Point mutations in a minibinder against RecX

The target is the regulatory protein RecX from Carboxydothermus.

Target sequence: MSSRAYQKALNYLSRALRTTAEVRQYLSKNGFSDEEIEEAISRLTAIGYLDDKRYVENYLLSGKALRYGIYRIKSKLLQKGIDLELLNNLPVDEEEEVIKAKEILLKKYKQLDPEDYGKYYRFLVGRGFSPAVARKAVFLTDDKENG

Starting minibinder: MSLLEELKRAFPEYSHIFEEVMPPALEEVEADPEAKRRLREIMEGEEDERERFRAVVRYAMRVYREAQRR

Backbone model:
């Protein structure tokens, strides 16, 4: 026999992928007790309808992840209630991060100018790239396109 | 005096670029006496300050990129 919290959460999940924390917040806003909420979450997790690891995997494949560095991605997922241990275990490939950062720079700027290297660097760090990745992307982007 | 401090003195309005962005490239130049000599020639050349700055950065970047290929 389905609980009212369980059925409410199931309908919420039918519209989009949600984190466990998002479902918890939704049920709390709808007036369910902590016991009702945790029971619903336990059932949904057991059948695979709530799966924060799958949520993270889908996020990393999204267009949003292509526009940001790993630190911004982790910050966004943490805000969505993803467990810190899961985020700390994500594999990070510096070379892939540099490639992504270069593509972002090339889309934003036609030609790099040494007078603006500070601007490019700060832009990439603001997008969530590490300082080392940001520097390397600036260094390598200006190699072929600007001389 | 370190190369970084020389460049900040020669190009005070561009100090933030030398401090924030250029250290890995300046490290490569510092390690290569010929590269260091050529950078100083550019820094002290006849061009105006803006053009000397741009040439210094481009040369240091070339040194860095060549070092990464090893």
């Amino acid at each position: 026999m389905s609980s009212r919290a369980y059925q409410k959460a199931l309908n919420y999940l039918s519209r989009a992928l949600r984190t466990t924390a998002e479902v918890r917040q939704y049920l709390s806003k709808n007036g369910f007790s902590d016991e009702e909420i945790e029971e619903a979450i336990s059932r949904l997790t057991a059948i695979g309808y709530l799966d924060d690891k799958r949520y993270v995997e889908n996020y990393l494949l999204s267009g949003k992840a292509l526009r940001y560095g790993i630190y911004r991605i982790k910050s966004k997922l943490l805000q969505k209630g993803i467990d810190l241990e899961l985020l700390n275990n994500l594999p990070v490939d510096e070379e892939e991060e540099v490639i992504k950062a270069k593509e972002i720079l090339l889309k934003k700027y036609k030609q790099l100018d040494p007078e603006d290297y500070g601007k490019y660097y700060r832009f990439l760090v603001g997008r969530g790239f590490s300082p080392a990745v940001a520097r390397k992307a600036v260094f390598l982007t200006d190699d072929k396109e600007n001389g | 005096m370190s190369l970084l401090e020389e460049l900040k003195r020669a190009f005070p309005e561009y100090s933030h670029i030398f401090e924030e962005v250029m250290p890995p490239a300046l490290e490569e130049v510092e390690a290569d006496p010929e590269a260091k000599r050529r950078l100083r020639e550019i820094m002290e050349g006849e061009e105006d300050e803006r053009e000397r700055f741009r040439a210094v950065v481009r040369y240091a970047m070339r040194v860095y990129r060549e070092a990464q290929r090893r």

All structures and binding changes described here are computed predictions, and none has been measured.

Trial 1 makes the binder mutation Arg54→Ala, and predicted binding is far weaker than for the starting design, which serves as the first reference. Arg54 sits in helix 4 and forms a salt bridge with the target's Asp113. Alanine has neither the charge nor the reach to replace it, and the variant cannot be placed reliably on the target. This suggests that the charge pair helps anchor the complex, and the mutation is dropped.

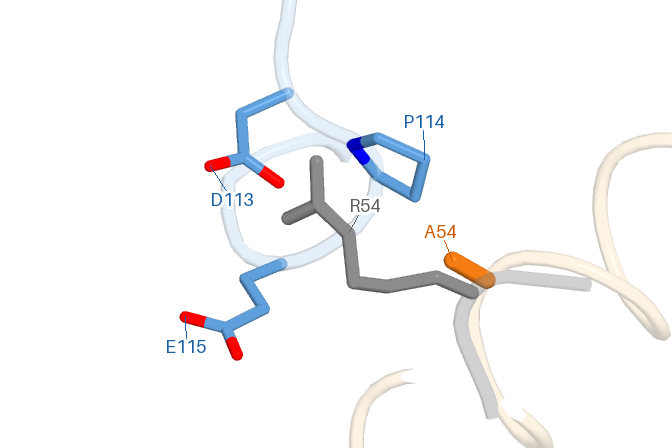
Arg54→Ala near the target's Asp113, Pro114 and Glu115, with the old side chain in gray, the new one in orange and target residues in blue. Only one of the repeated predictions is pictured each time, with dashes for its possible hydrogen bonds; some don't hold up in repeat predictions, and the text doesn't count them.

In trial 2, Glu20→Val in the binder's helix 2 is predicted to weaken binding. Glutamate lies against the target's Tyr121, pairs with Arg122 and makes a backbone hydrogen bond to Arg135. Valine keeps only the Tyr121 contact, and elsewhere the binder's Arg65 loses its salt bridge to the target's Asp143. The lost polar interactions could account for the decline, as could the poor fit of a branched, nonpolar residue at this helical site. Glu20 stays.

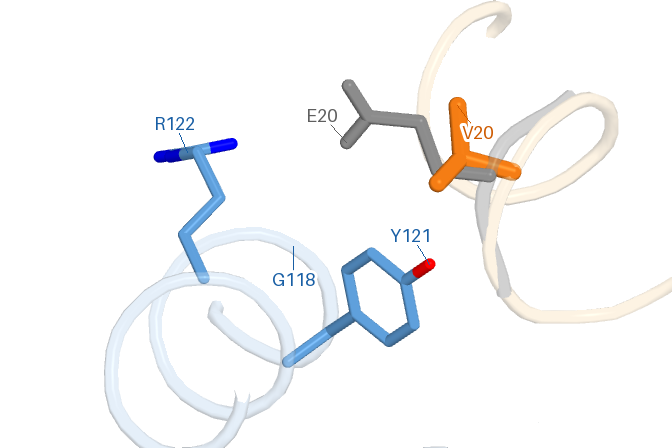
Glu20→Val beside the target's Gly118, Tyr121 and Arg122.

Trial 3, Ala25→Leu, is also expected to hurt. This helix 2 alanine only grazes the target's Phe139, whereas leucine rests against the ring. An added hydrophobic contact would ordinarily look favorable, so the contacts do not explain the result. The starting design remains the reference.

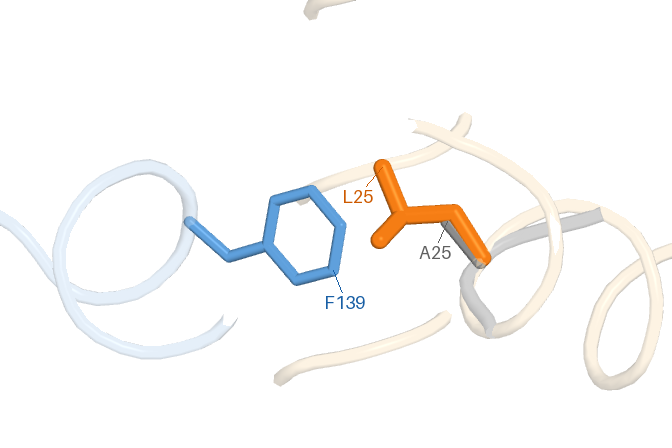
Ala25→Leu next to the target's Phe139.

Trial 4 introduces Tyr64→Trp in helix 4 and is predicted to strengthen binding. Tyrosine touches only Phe139 on the target, while tryptophan reaches Lys136, Phe139 and Leu140. The binder's Arg54 also picks up a contact with the target's Pro114. The larger indole ring probably covers more of the nonpolar surface on this target helix, to which the carbon chain of a lysine can contribute. The Trp64 design becomes the reference.

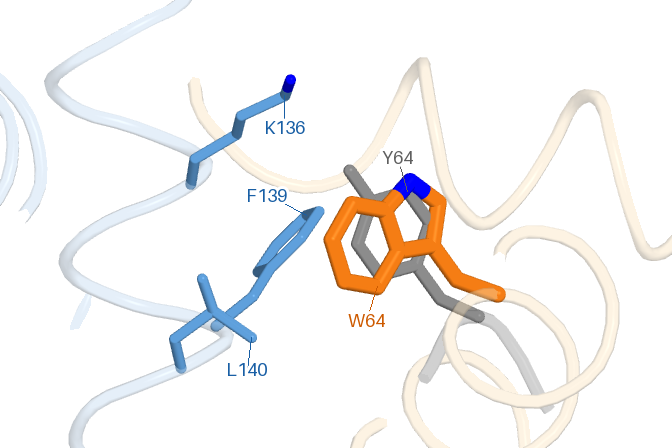
Tyr64→Trp with the target's Lys136, Phe139 and Leu140.

With Arg50→Asn in trial 5, predicted binding is much weaker. Arg50, in the binder's helix 4, lies along the target's Glu115 and forms a salt bridge with it. The asparagine variant has no dependable binding arrangement. A short, neutral amide presumably cannot stand in for a long, positive side chain at this acidic loop, so Arg50 is retained.

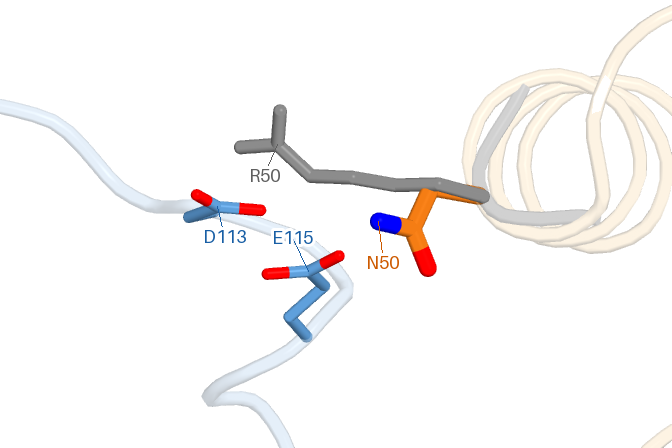
Arg50→Asn, with the variant laid onto the reference's pose, near the target's Asp113 and Glu115.

Trial 6, Met61→Val in helix 4, is predicted to improve binding. In the reference, methionine touches the target's Tyr117, Phe139 and Asp142, and valine keeps only Phe139. New contacts appear elsewhere, however: the binder's Met22 meets the target's Tyr117, and the binder's Arg58 donates a hydrogen bond to the backbone of the target's Leu112. A compact hydrophobic residue may let its neighbors settle more closely, which is a reason to judge a mutation by the whole interface. The reference now carries both Val61 and Trp64.

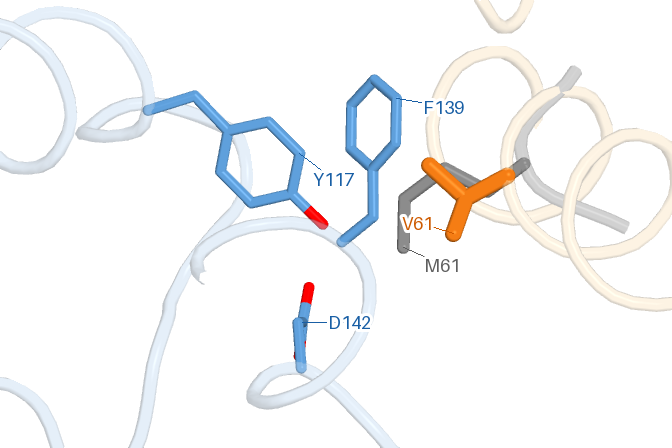
Met61→Val among the target's Tyr117, Phe139 and Asp142.

Trial 7 tests Arg54→Asn, which is predicted to impair binding. In the current reference, Arg54 forms salt bridges with the target's Asp113 and Glu115 and lies against Pro114 and Glu115. Asparagine holds on to the proline alone. As with alanine, the likely cost is the loss of a positive charge facing the acidic loop, and the reference is unchanged.

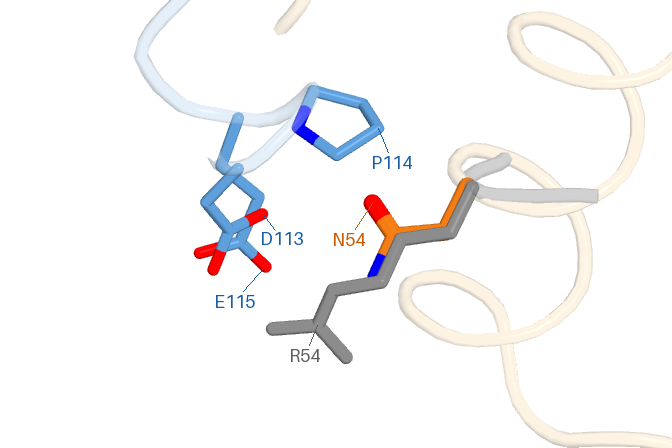
Arg54→Asn facing the target's Asp113, Pro114 and Glu115.

Val57→Ala, in trial 8, leaves predicted binding about the same. This helix 4 valine touches the target's Pro114 and Tyr117, and alanine reaches only Pro114. The binder's Ile17, Val21 and Met22 also contact that tyrosine in the reference, which may make the contribution from position 57 dispensable. With no clear gain, the mutation is not carried forward.

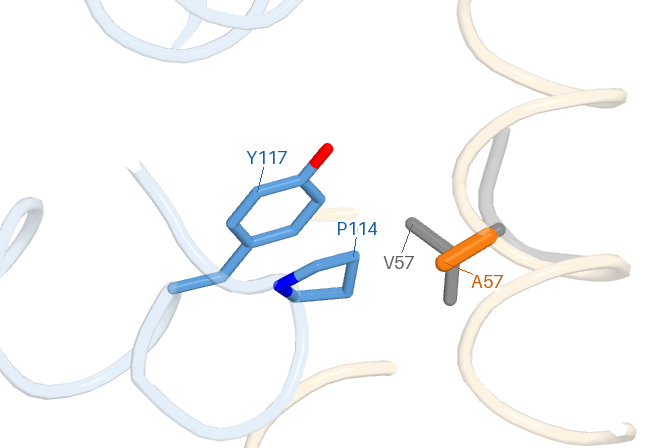
Val57→Ala beside the target's Pro114 and Tyr117.

Trial 9 makes Arg58→His in helix 4, with little change in predicted binding. Arginine hydrogen bonds to the backbone of the target's Leu112, rests on Pro114 and forms a salt bridge with Asp142. Histidine keeps the proline contact and hydrogen bonds to Asp142, but the Leu112 bond disappears, as does the contact between the binder's Pro24 and the target's Phe139. A polar partner for Asp142 seems to be enough here, even without a full positive charge. The reference keeps Arg58.

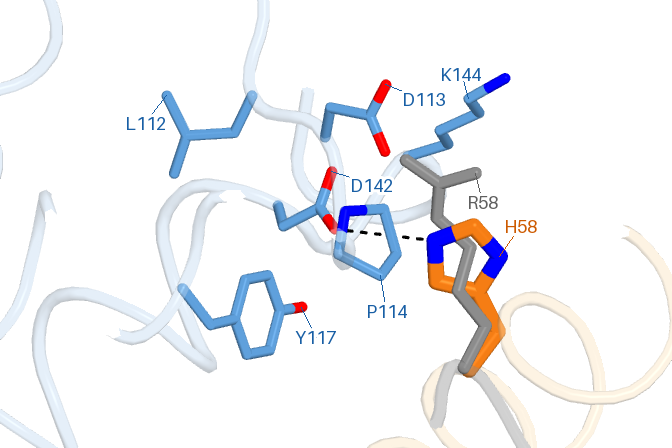
Arg58→His with nearby target residues, including Leu112, Pro114 and Asp142.

In trial 10, Val21→Ala is expected to hurt badly. Val21 projects from the binder's helix 2 onto the target's Tyr117 and Tyr121, and with alanine there the prediction no longer settles on a convincing complex. Removing two methyl groups probably leaves a gap against these aromatic rings. The same substitution is tolerated at position 57, so the value of a valine depends on the space it fills. Val21 stays.

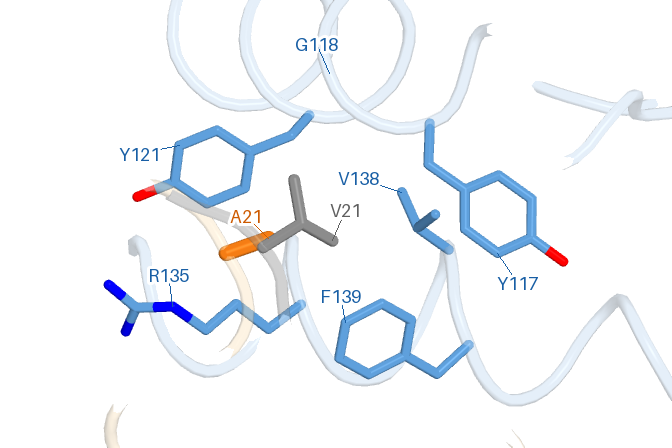
Val21→Ala with surrounding target residues, including Tyr117, Tyr121 and Phe139.

Trial 11, Glu20→Asn, has essentially no effect on predicted binding. Asparagine preserves the backbone hydrogen bond to the target's Arg135 while giving up the Tyr121 contact and the Arg122 salt bridge. That bridge therefore looks optional. The valine of trial 2 lacks the backbone bond, which may be the more important difference, although that trial uses an earlier reference. Asparagine is not adopted.

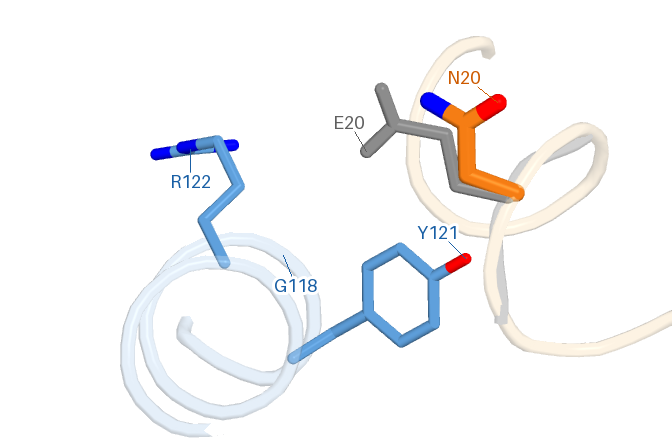
Glu20→Asn near the target's Gly118, Tyr121 and Arg122.

Trial 12 tries Val57→Ile, and predicted binding again holds roughly level. Isoleucine touches the target's Pro114 and Tyr117 just as valine does, while the binder's Pro24 loses contact with the target's Phe139. The extra carbon finds no new partner. Taken with the alanine result, this suggests that position 57 accepts nonpolar side chains of several sizes, and valine remains in place.

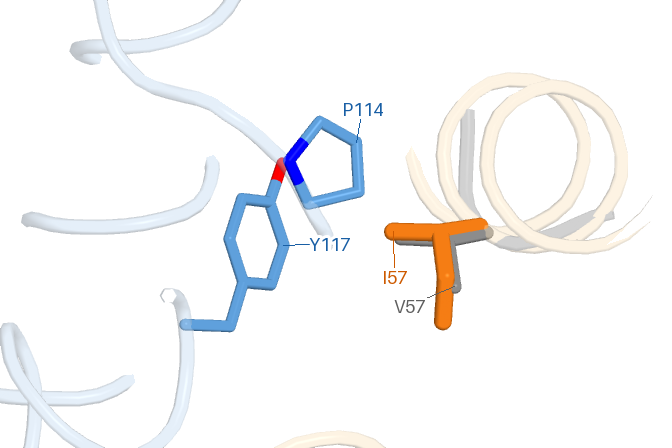
Val57→Ile against the target's Pro114 and Tyr117.

Arg54→Glu, the mutation in trial 13, is predicted to weaken binding greatly. Glutamate still touches the target's Pro114, but it puts a negative charge close to Asp113 and Glu115, where arginine makes salt bridges. Against the same reference, neutral asparagine costs less. That order fits an electrostatic explanation, in which removing the attraction hurts and replacing it with repulsion hurts more. Arg54 is kept.

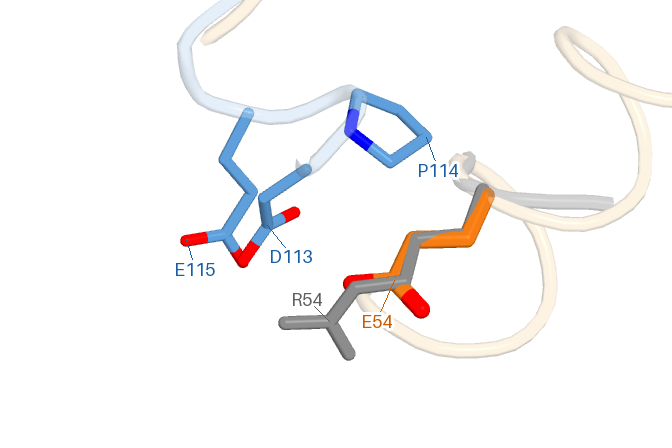
Arg54→Glu next to the target's Asp113, Pro114 and Glu115.

In trial 14, Glu20→Asp is expected neither to help nor to hurt appreciably. The shorter acid loses the salt bridge to the target's Arg122 but keeps the Tyr121 contact and the backbone hydrogen bond to Arg135. Glutamate, asparagine and aspartate are all polar and all preserve that bond, while valine differs on both points, so either feature could matter. The reference stays as it is.

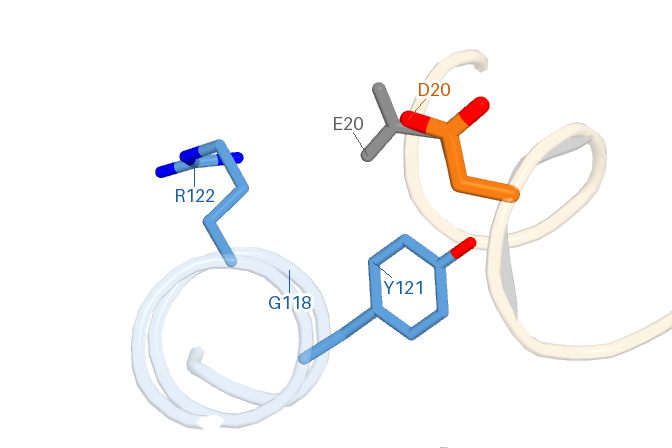
Glu20→Asp alongside the target's Gly118, Tyr121 and Arg122.

Trial 15 makes Val61→Asp, and predicted binding is far weaker. Valine sits against the target's Phe139, whereas the aspartate variant yields no trustworthy placement. Burying a carboxylate beside an aromatic ring is likely to be costly, and the target's nearby Asp142 may add repulsion. The mutation is discarded.

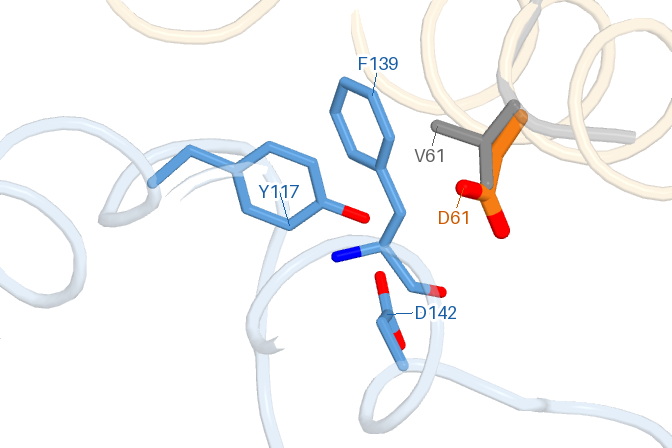
Val61→Asp, with the variant laid onto the reference's pose, near the target's Tyr117, Phe139 and Asp142.

Trial 16, Val61→Trp, is predicted to impair binding severely. In place of valine's contact with the target's Phe139, there is no well-defined complex to inspect. Tryptophan is hydrophobic, so its bulk is the probable problem, consistent with valine faring better than the longer methionine. Val61 is retained.

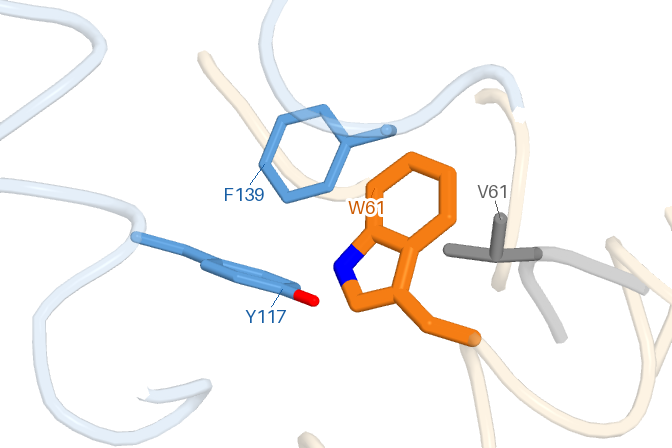
Val61→Trp by the target's Tyr117 and Phe139.

The best design overall is the one from trial 6, which combines Tyr64→Trp and Met61→Val. Its predicted binding is far stronger than that of the starting design, and its interface is modelled with confidence.

Final sequence: MSLLEELKRAFPEYSHIFEEVMPPALEEVEADPEAKRRLREIMEGEEDERERFRAVVRYAVRVWREAQRR

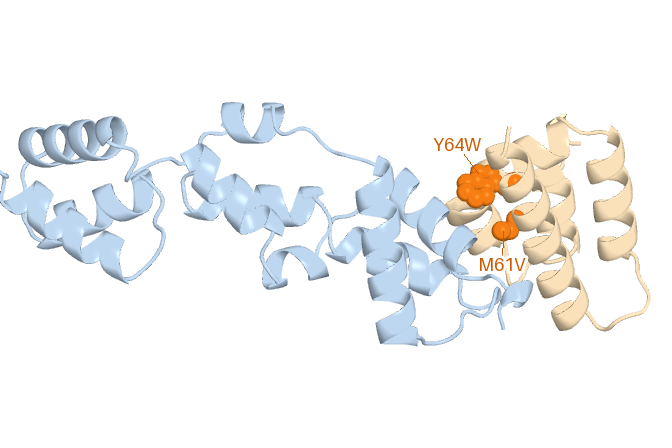
The whole final complex, with the target in pale blue, the binder in pale orange and the mutated side chains Val61 and Trp64 as orange spheres.

Against this target, the predictions favor positive charge facing the acidic loop that holds Asp113 and Glu115. The binder's Arg50 and Arg54 supply it, and every replacement tried at either position is expected to hurt. They also favor closely fitted hydrophobic side chains on the target's aromatic surface: valine at binder position 21 against Tyr117 and Tyr121, a compact valine at 61 against Phe139, and a broad tryptophan at 64 across Lys136, Phe139 and Leu140.

Other binder positions look more forgiving. Position 20 accepts glutamate, aspartate or asparagine, position 57 accepts alanine, valine or isoleucine, and position 58 accepts arginine or histidine. The predictions argue against removing the charge at 50 or 54, reversing it at 54, shrinking Val21, putting an acidic or bulky residue at 61, and using valine at 20 or leucine at 25.